# Side-chain substitutions in a minibinder against an integrase zinc-binding domain-containing protein

The target was an integrase zinc-binding domain-containing protein from Ecdysozoa.

Target sequence: MQRRFYEELSNARATAAKNSVSLSETTYRKLLSDVLKAKKTAKKEPRDYWLLNRYDVMVIGNKSKLIYPVREGVNAIRFYVPDSELFDVLHEAHLAVGHGGRDRTLKELSPKYKNITRYDIELYLQICEPCQKKQKGAKKGALASPISVHVVR

Starting binder sequence: GEEEQRKAEASRDELREMAENIRQRIEAGDPETEKRIEDAEDALFLLAAMMAHWPNVPGLQEDLEELREILEEFLRQLIARAAREAAQ

A model of the two together, with the target as the first chain:
Amino acid sequence: MQRRFYEELSNARATAAKNSVSLSETTYRKLLSDVLKAKKTAKKEPRDYWLLNRYDVMVIGNKSKLIYPVREGVNAIRFYVPDSELFDVLHEAHLAVGHGGRDRTLKELSPKYKNITRYDIELYLQICEPCQKKQKGAKKGALASPISVHVVR
Amino acid sequence: GEEEQRKAEASRDELREMAENIRQRIEAGDPETEKRIEDAEDALFLLAAMMAHWPNVPGLQEDLEELREILEEFLRQLIARAAREAAQ
Repeated sequence: MQRRFYEELSNARATAAKNSVSLSETTYRKLLSDVLKAKKTAKKEPRDYWLLNRYDVMVIGNKSKLIYPVREGVNAIRFYVPDSELFDVLHEAHLAVGHGGRDRTLKELSPKYKNITRYDIELYLQICEPCQKKQKGAKKGALASPISVHVVR
Repeated sequence: GEEEQRKAEASRDELREMAENIRQRIEAGDPETEKRIEDAEDALFLLAAMMAHWPNVPGLQEDLEELREILEEFLRQLIARAAREAAQ
């Protein structure tokens, strides 16, 4: 499943790059560094304010993690997920909702993660064999053709 | 000085690229309407910070006012779309 997921993710991002957001390990580490510099500088420039509006850093153990800034009145911590962790995060959330569909899986993920989209979840669901077996068991005689939203690349 | 003007113009060009990316996603019918709203809001935030930081760079304020109108129009379109989707 994991190899197939990343193969399909790579294919989708190559053909629809404008609609996909990639957070490579290199980009993730650069953002961490840039945010930390922006927090420390006394003479902030517009880009520093822009970075700090989008990102914060939380230290967990010995690792720095990129988070969405905590807003007043909100106690939830929302993480940015680098591509290398995306499959494991999707897989764990999907199991937690008992092989639920896109909307149930998103409801589990959206309080915890900032950059996981419906598109990412749909891609994962296309390769989940238990969900594929449930889908194939659906009544064929009343089957509407898959719509383009269902086949989001 | 010249360094500050160069930085301001580079930032303006980056903001123009952000606006163009948002425009293309709206035209393509990007299904992540709330994320596109956030992109437009983030661009307007950068714009406001630039206006405050570089008040005296020649021509910059006019360029930023034009971009603000564009981004606010994008935001209005996206908010209207989100309202229609919520009513479904």

Every structure and every effect on binding described here came from computation, not experiment.

## D30E and F45Y

Binder loop residue D30 grazed target N19, while F45, in the binder's second helix, lay against target Y49, W50 and N53. Together, D30E and F45Y were predicted to weaken binding, and the starting design remained the reference.

Y45 kept the same partners, E30 found no stable one, and binder E32 lost its salt bridge to target R118. That loss may have contributed.

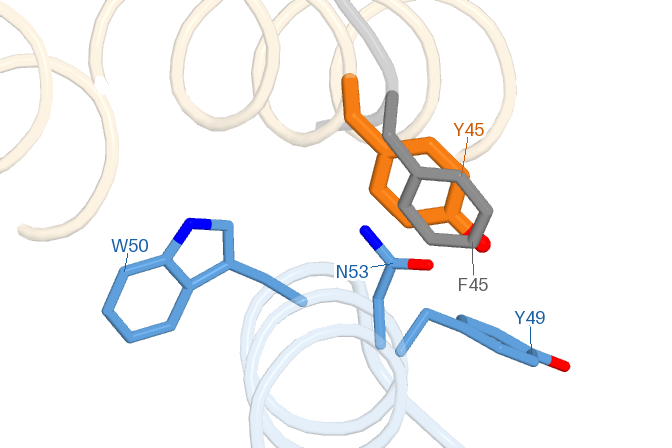
F45Y beside target Y49, W50 and N53, with the old side chain gray, the new one orange and target residues blue. These views use one predicted model apiece and draw its polar contacts as dashes; the description keeps to bonds found in a majority of the models.

## K7R and F45Y

This mutant paired F45Y with K7R in the first helix, where the lysine formed a salt bridge with target E45. Next to the reference, it was modelled to bind worse.

R7 preserved the bridge and Y45 its contacts, although binder R25 left target N19. The tyrosine hydroxyl, common to both mutants so far, was a plausible but unisolated cause.

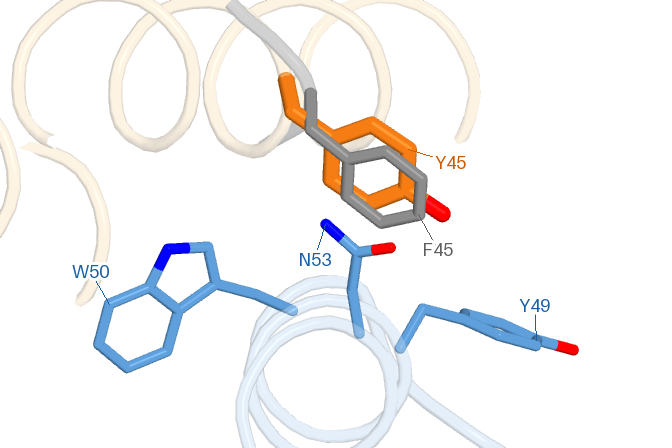
F45Y with target Y49, W50 and N53.

## E32R and E38Q

Binder loop residue E32 touched target T117 and held R118 through a salt bridge and a hydrogen bond to its backbone. E38, in the second helix, paired with target K114. Predicted binding of the E32R/E38Q mutant was far inferior to the reference.

No reliable binding arrangement emerged. Reversing one charge and neutralizing another probably removed attraction to this basic target loop.

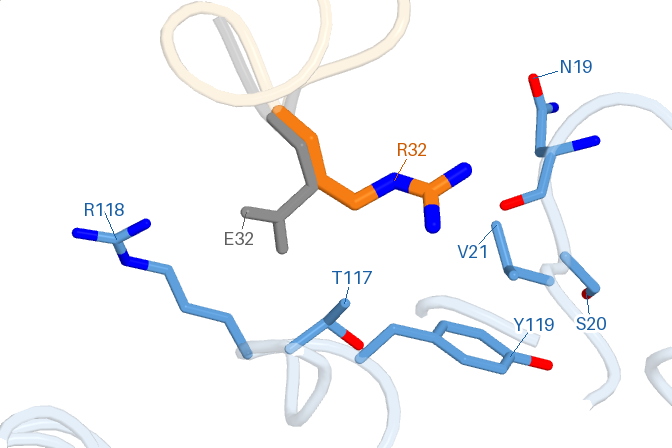
E32R, overlaid on the earlier pose, near target T117, R118 and Y119.

## F45V and A49Y

F45V shrank the binder residue facing target Y49, W50 and N53, while A49Y enlarged one that met target P46 a helical turn away. The mutant's computed affinity came out behind the reference.

The new tyrosine reached target P46, Y49 and W50, but the valine only brushed W50 and N53. The binder shifted, and its E32 and K35 lost hydrogen bonds to the target backbone. Moving bulk along the helix apparently disturbed the fit.

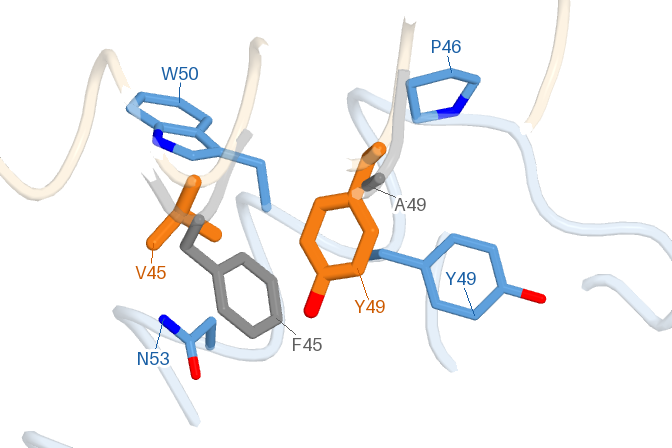
A49Y and F45V with target P46, Y49, W50 and N53.

## S11L and A49L

Binder S11, in the first helix, had no lasting target contact, and A49 touched only target P46. S11L with A49L tended to improve predicted binding, and this mutant became the reference.

L11 rested against target R47, and L49 spanned target P46 and Y49. A few contacts lapsed, including that of binder F45 with target Y49. The leucines probably buried more nonpolar surface, though their contributions could not be separated.

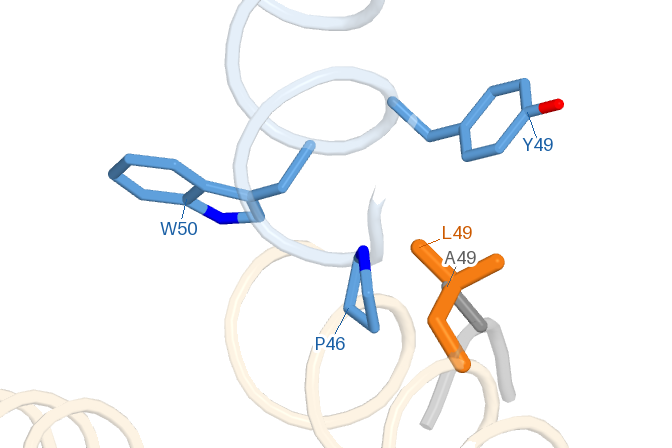
A49L with target P46, Y49 and W50.

## L11F, E32A and D42N

Binder L11 contacted target R47, E32 bridged to R118, and D42, in the second helix, engaged W50 and formed a salt bridge with R54. With L11F, E32A and D42N, computed binding was much lower.

The complex could not be modelled with confidence. Removing two acidic partners of target arginines was a likely cause, and the bulkier F11 may have added to it.

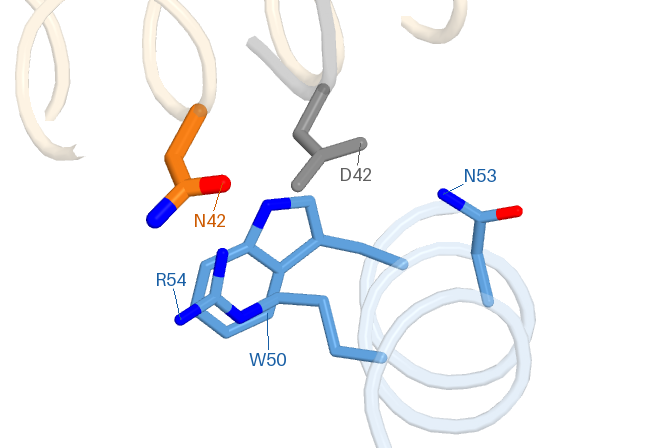
D42N with target W50, N53 and R54.

## F45E and W54Y

Binder F45 now lay against target W50 and N53, and W54, in the loop after the second helix, against P46. F45E with W54Y was predicted to weaken binding.

Y54 retained P46, while E45 touched W50 and hydrogen-bonded to N53. Binder R25 and K35 lost hydrogen bonds to the target backbone. The new polar bond seemingly did not repay the loss of aromatic surface.

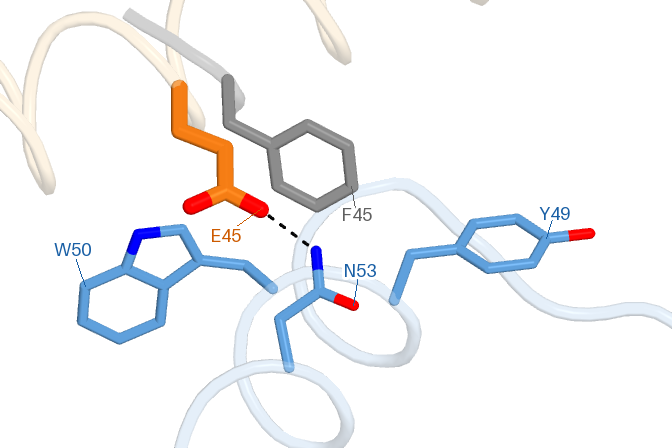
F45E with target Y49, W50 and N53.

## D30L and H53T

Binder D30 had no persistent partner in this reference, and H53, at the end of the second helix, touched target P46. The D30L/H53T mutant was modelled to bind far worse.

L30 remained unengaged and T53 still met P46, so the contacts did not explain the size of the drop.

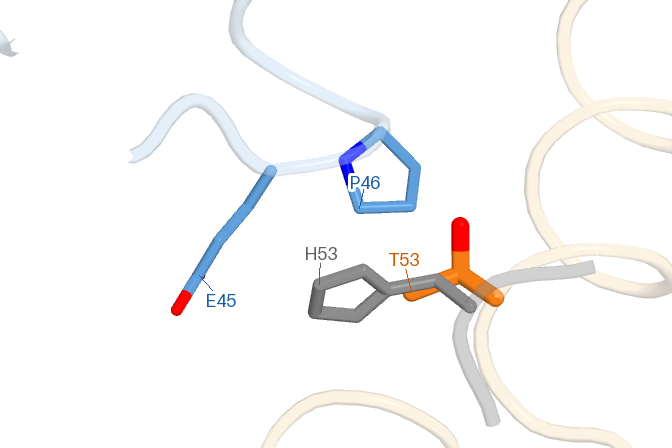
H53T with target E45 and P46.

## E38P and L46F

Both sites lay in the binder's second helix, E38 pairing with target K114 and L46 nestling against P46 and W50. Set against the reference, predicted binding with E38P and L46F was markedly inferior.

The binder's placement became uncertain. Proline removed the charge and probably disrupted the helix, while phenylalanine may have crowded the leucine's site.

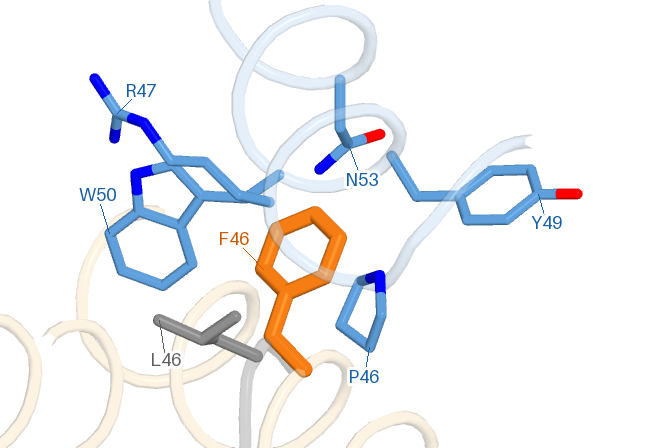
L46F with target P46, R47, Y49, W50 and N53.

## L11K, K35S and E38D

Binder L11 contacted target R47. In the second helix, K35 touched target T117 and hydrogen-bonded to the backbone of K114, whose side chain paired with binder E38. Computed affinity with L11K, K35S and E38D came out far behind.

No dependable pose was found. K11 may have repelled R47, and the shorter S35 and D38 may have fallen short of the target loop.

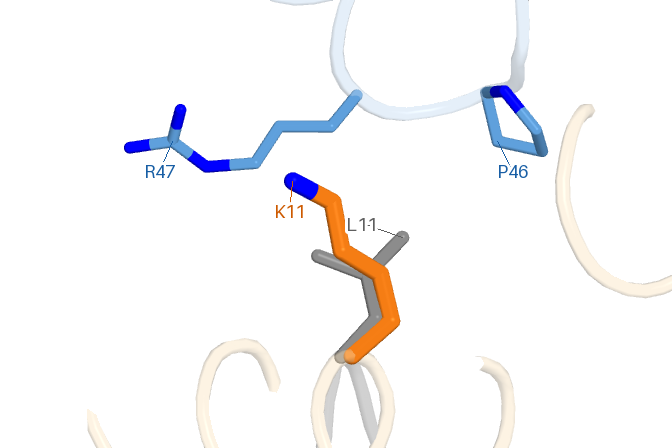
L11K, overlaid on the earlier pose, near target P46 and R47.

## E14D, E38Y and M50L

Binder E14, in the first helix, bridged to target R47 and E38 to K114, while M50, in the second helix, touched P46. E14D, E38Y and M50L together tended to worsen predicted binding.

The binder moved: D14 paired with target K18 instead, Y38 only skimmed R54, Y68 and K114, and L50 kept P46. Added contacts with target W50 apparently did not offset losing both original bridges.

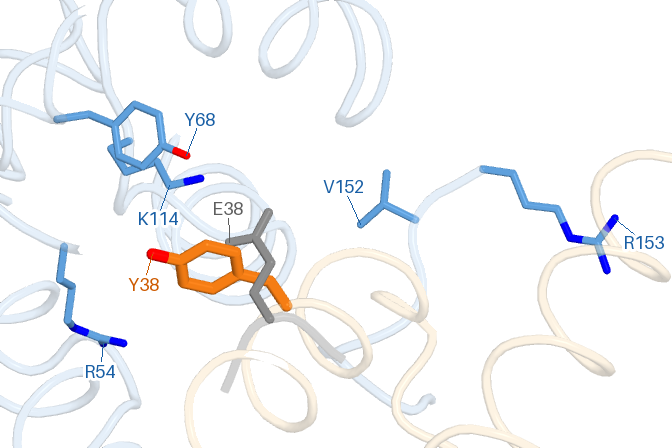
E38Y with target R54, Y68 and K114.

## P31Y, E32Y and F45Y

Binder loop residue P31 grazed target R118, E32 held T117 and R118, and F45 met W50 and N53. With P31Y, E32Y and F45Y, modelled binding was lower.

Y31 found no stable partner and Y45 changed little. Y32 touched target T117 and Y119 but gave up R118, and binder K35 lost both its contacts. Aromatic contact seemed a poor replacement for the charge pair.

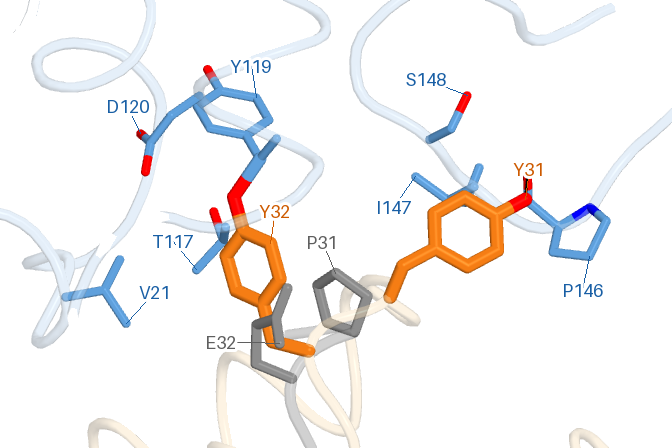
E32Y and P31Y near target V21, T117 and Y119.

## Q24R, E32D and K35H

Binder Q24, in the first helix, had no steady partner here. E32 engaged target T117 and R118, and K35 engaged K114 and T117. Q24R, E32D and K35H were together predicted to strengthen binding, and all three entered the reference.

D32 kept the glutamate's interactions and added a hydrogen bond to the backbone of target Y119, while binder E34 gained a salt bridge to R118. H35 retained only T117, and R24 stayed unengaged. The shorter acid may have fitted the loop more closely, although it was not tested alone.

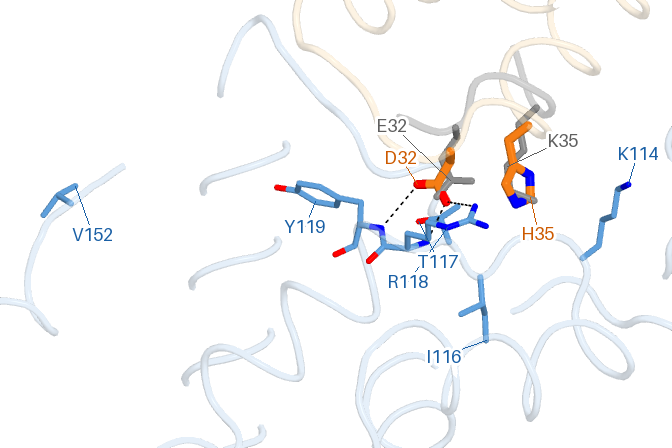
E32D and K35H with target K114, T117, R118 and Y119.

## P31E and R36M

Binder P31 now rested on target R118, and R36, in the second helix, brushed V21. The P31E/R36M mutant was modelled to bind better and became the reference.

E31 formed a salt bridge with target R102, despite lying near the like-charged E122, while M36 made no lasting contact. Binder D42 traded its hydrogen bond to target W50 for one to N53, and F45 regained target Y49. Both substitutions made the binder more negative, which probably suited this basic surface.

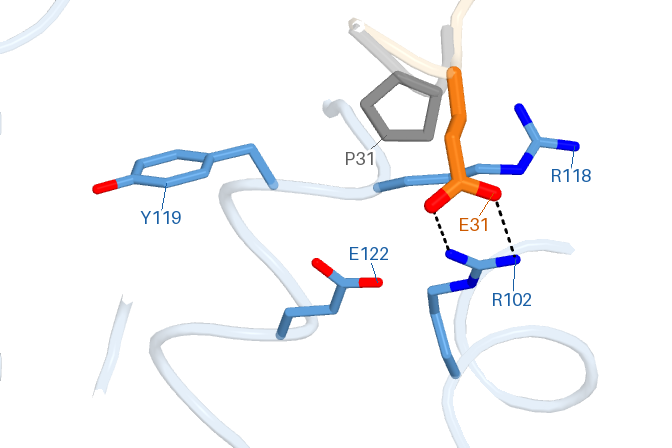
P31E with target R102, R118, Y119 and E122.

## E14I and D42I

Binder E14 bridged to target R47, and D42 bridged to R54 and hydrogen-bonded to N53. With E14I and D42I, predicted binding was far inferior to the reference.

No trustworthy complex was obtained, probably because isoleucine could replace neither salt bridge.

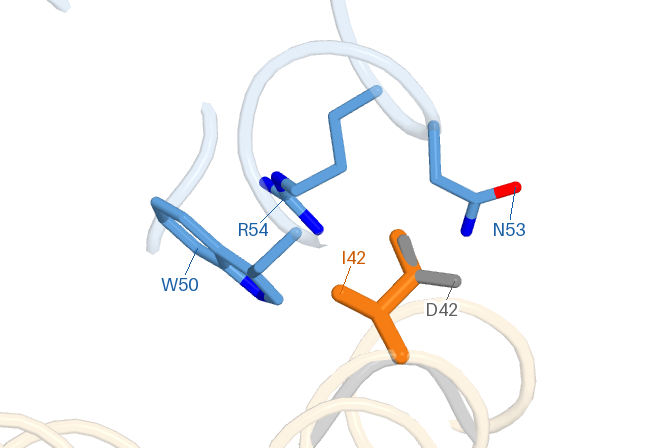
D42I, overlaid on the earlier pose, near target W50, N53 and R54.

## The final design

The best design carried S11L, Q24R, P31E, E32D, K35H, R36M and A49L. Its interface was modelled confidently, and it was predicted to bind far better than the start.

Final binder sequence: GEEEQRKAEALRDELREMAENIRRRIEAGDEDTEHMIEDAEDALFLLALMMAHWPNVPGLQEDLEELREILEEFLRQLIARAAREAAQ

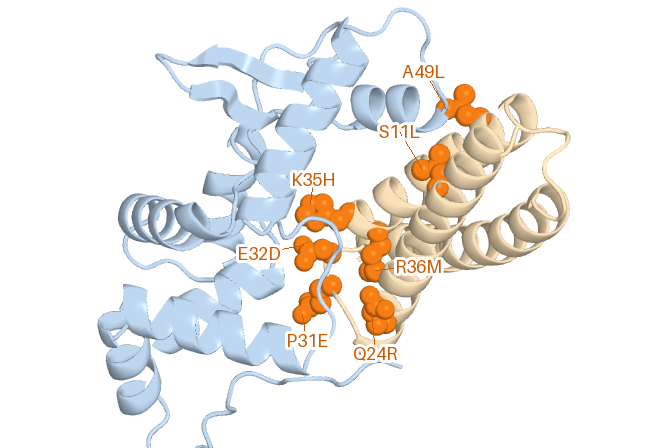
The final complex, with the target pale blue, the binder pale orange and side chains that differ from the start as orange spheres.

## What the predictions favored

The predictions favored a nonpolar core flanked by acids, though combined substitutions left each position's role an inference. Binder M18, F45, L46, L49, M50, H53 and W54 covered the target patch around P46, Y49 and W50. Leucine appeared to suit binder positions 11 and 49, and every mutant replacing F45 fared worse.

Around this core, binder E14, E31, D32, E38 and D42 paired with target R47, R102, R118, K114 and R54, respectively, while binder K7 met target E45. Length seemed to matter alongside charge, with aspartate preferred at 32 and glutamate at 14 and 38. Histidine served at 35, against target T117.

The changes to avoid were removing or reversing these acidic charges, placing lysine opposite target R47, putting proline within the second helix, and exchanging the interface leucines for aromatic rings.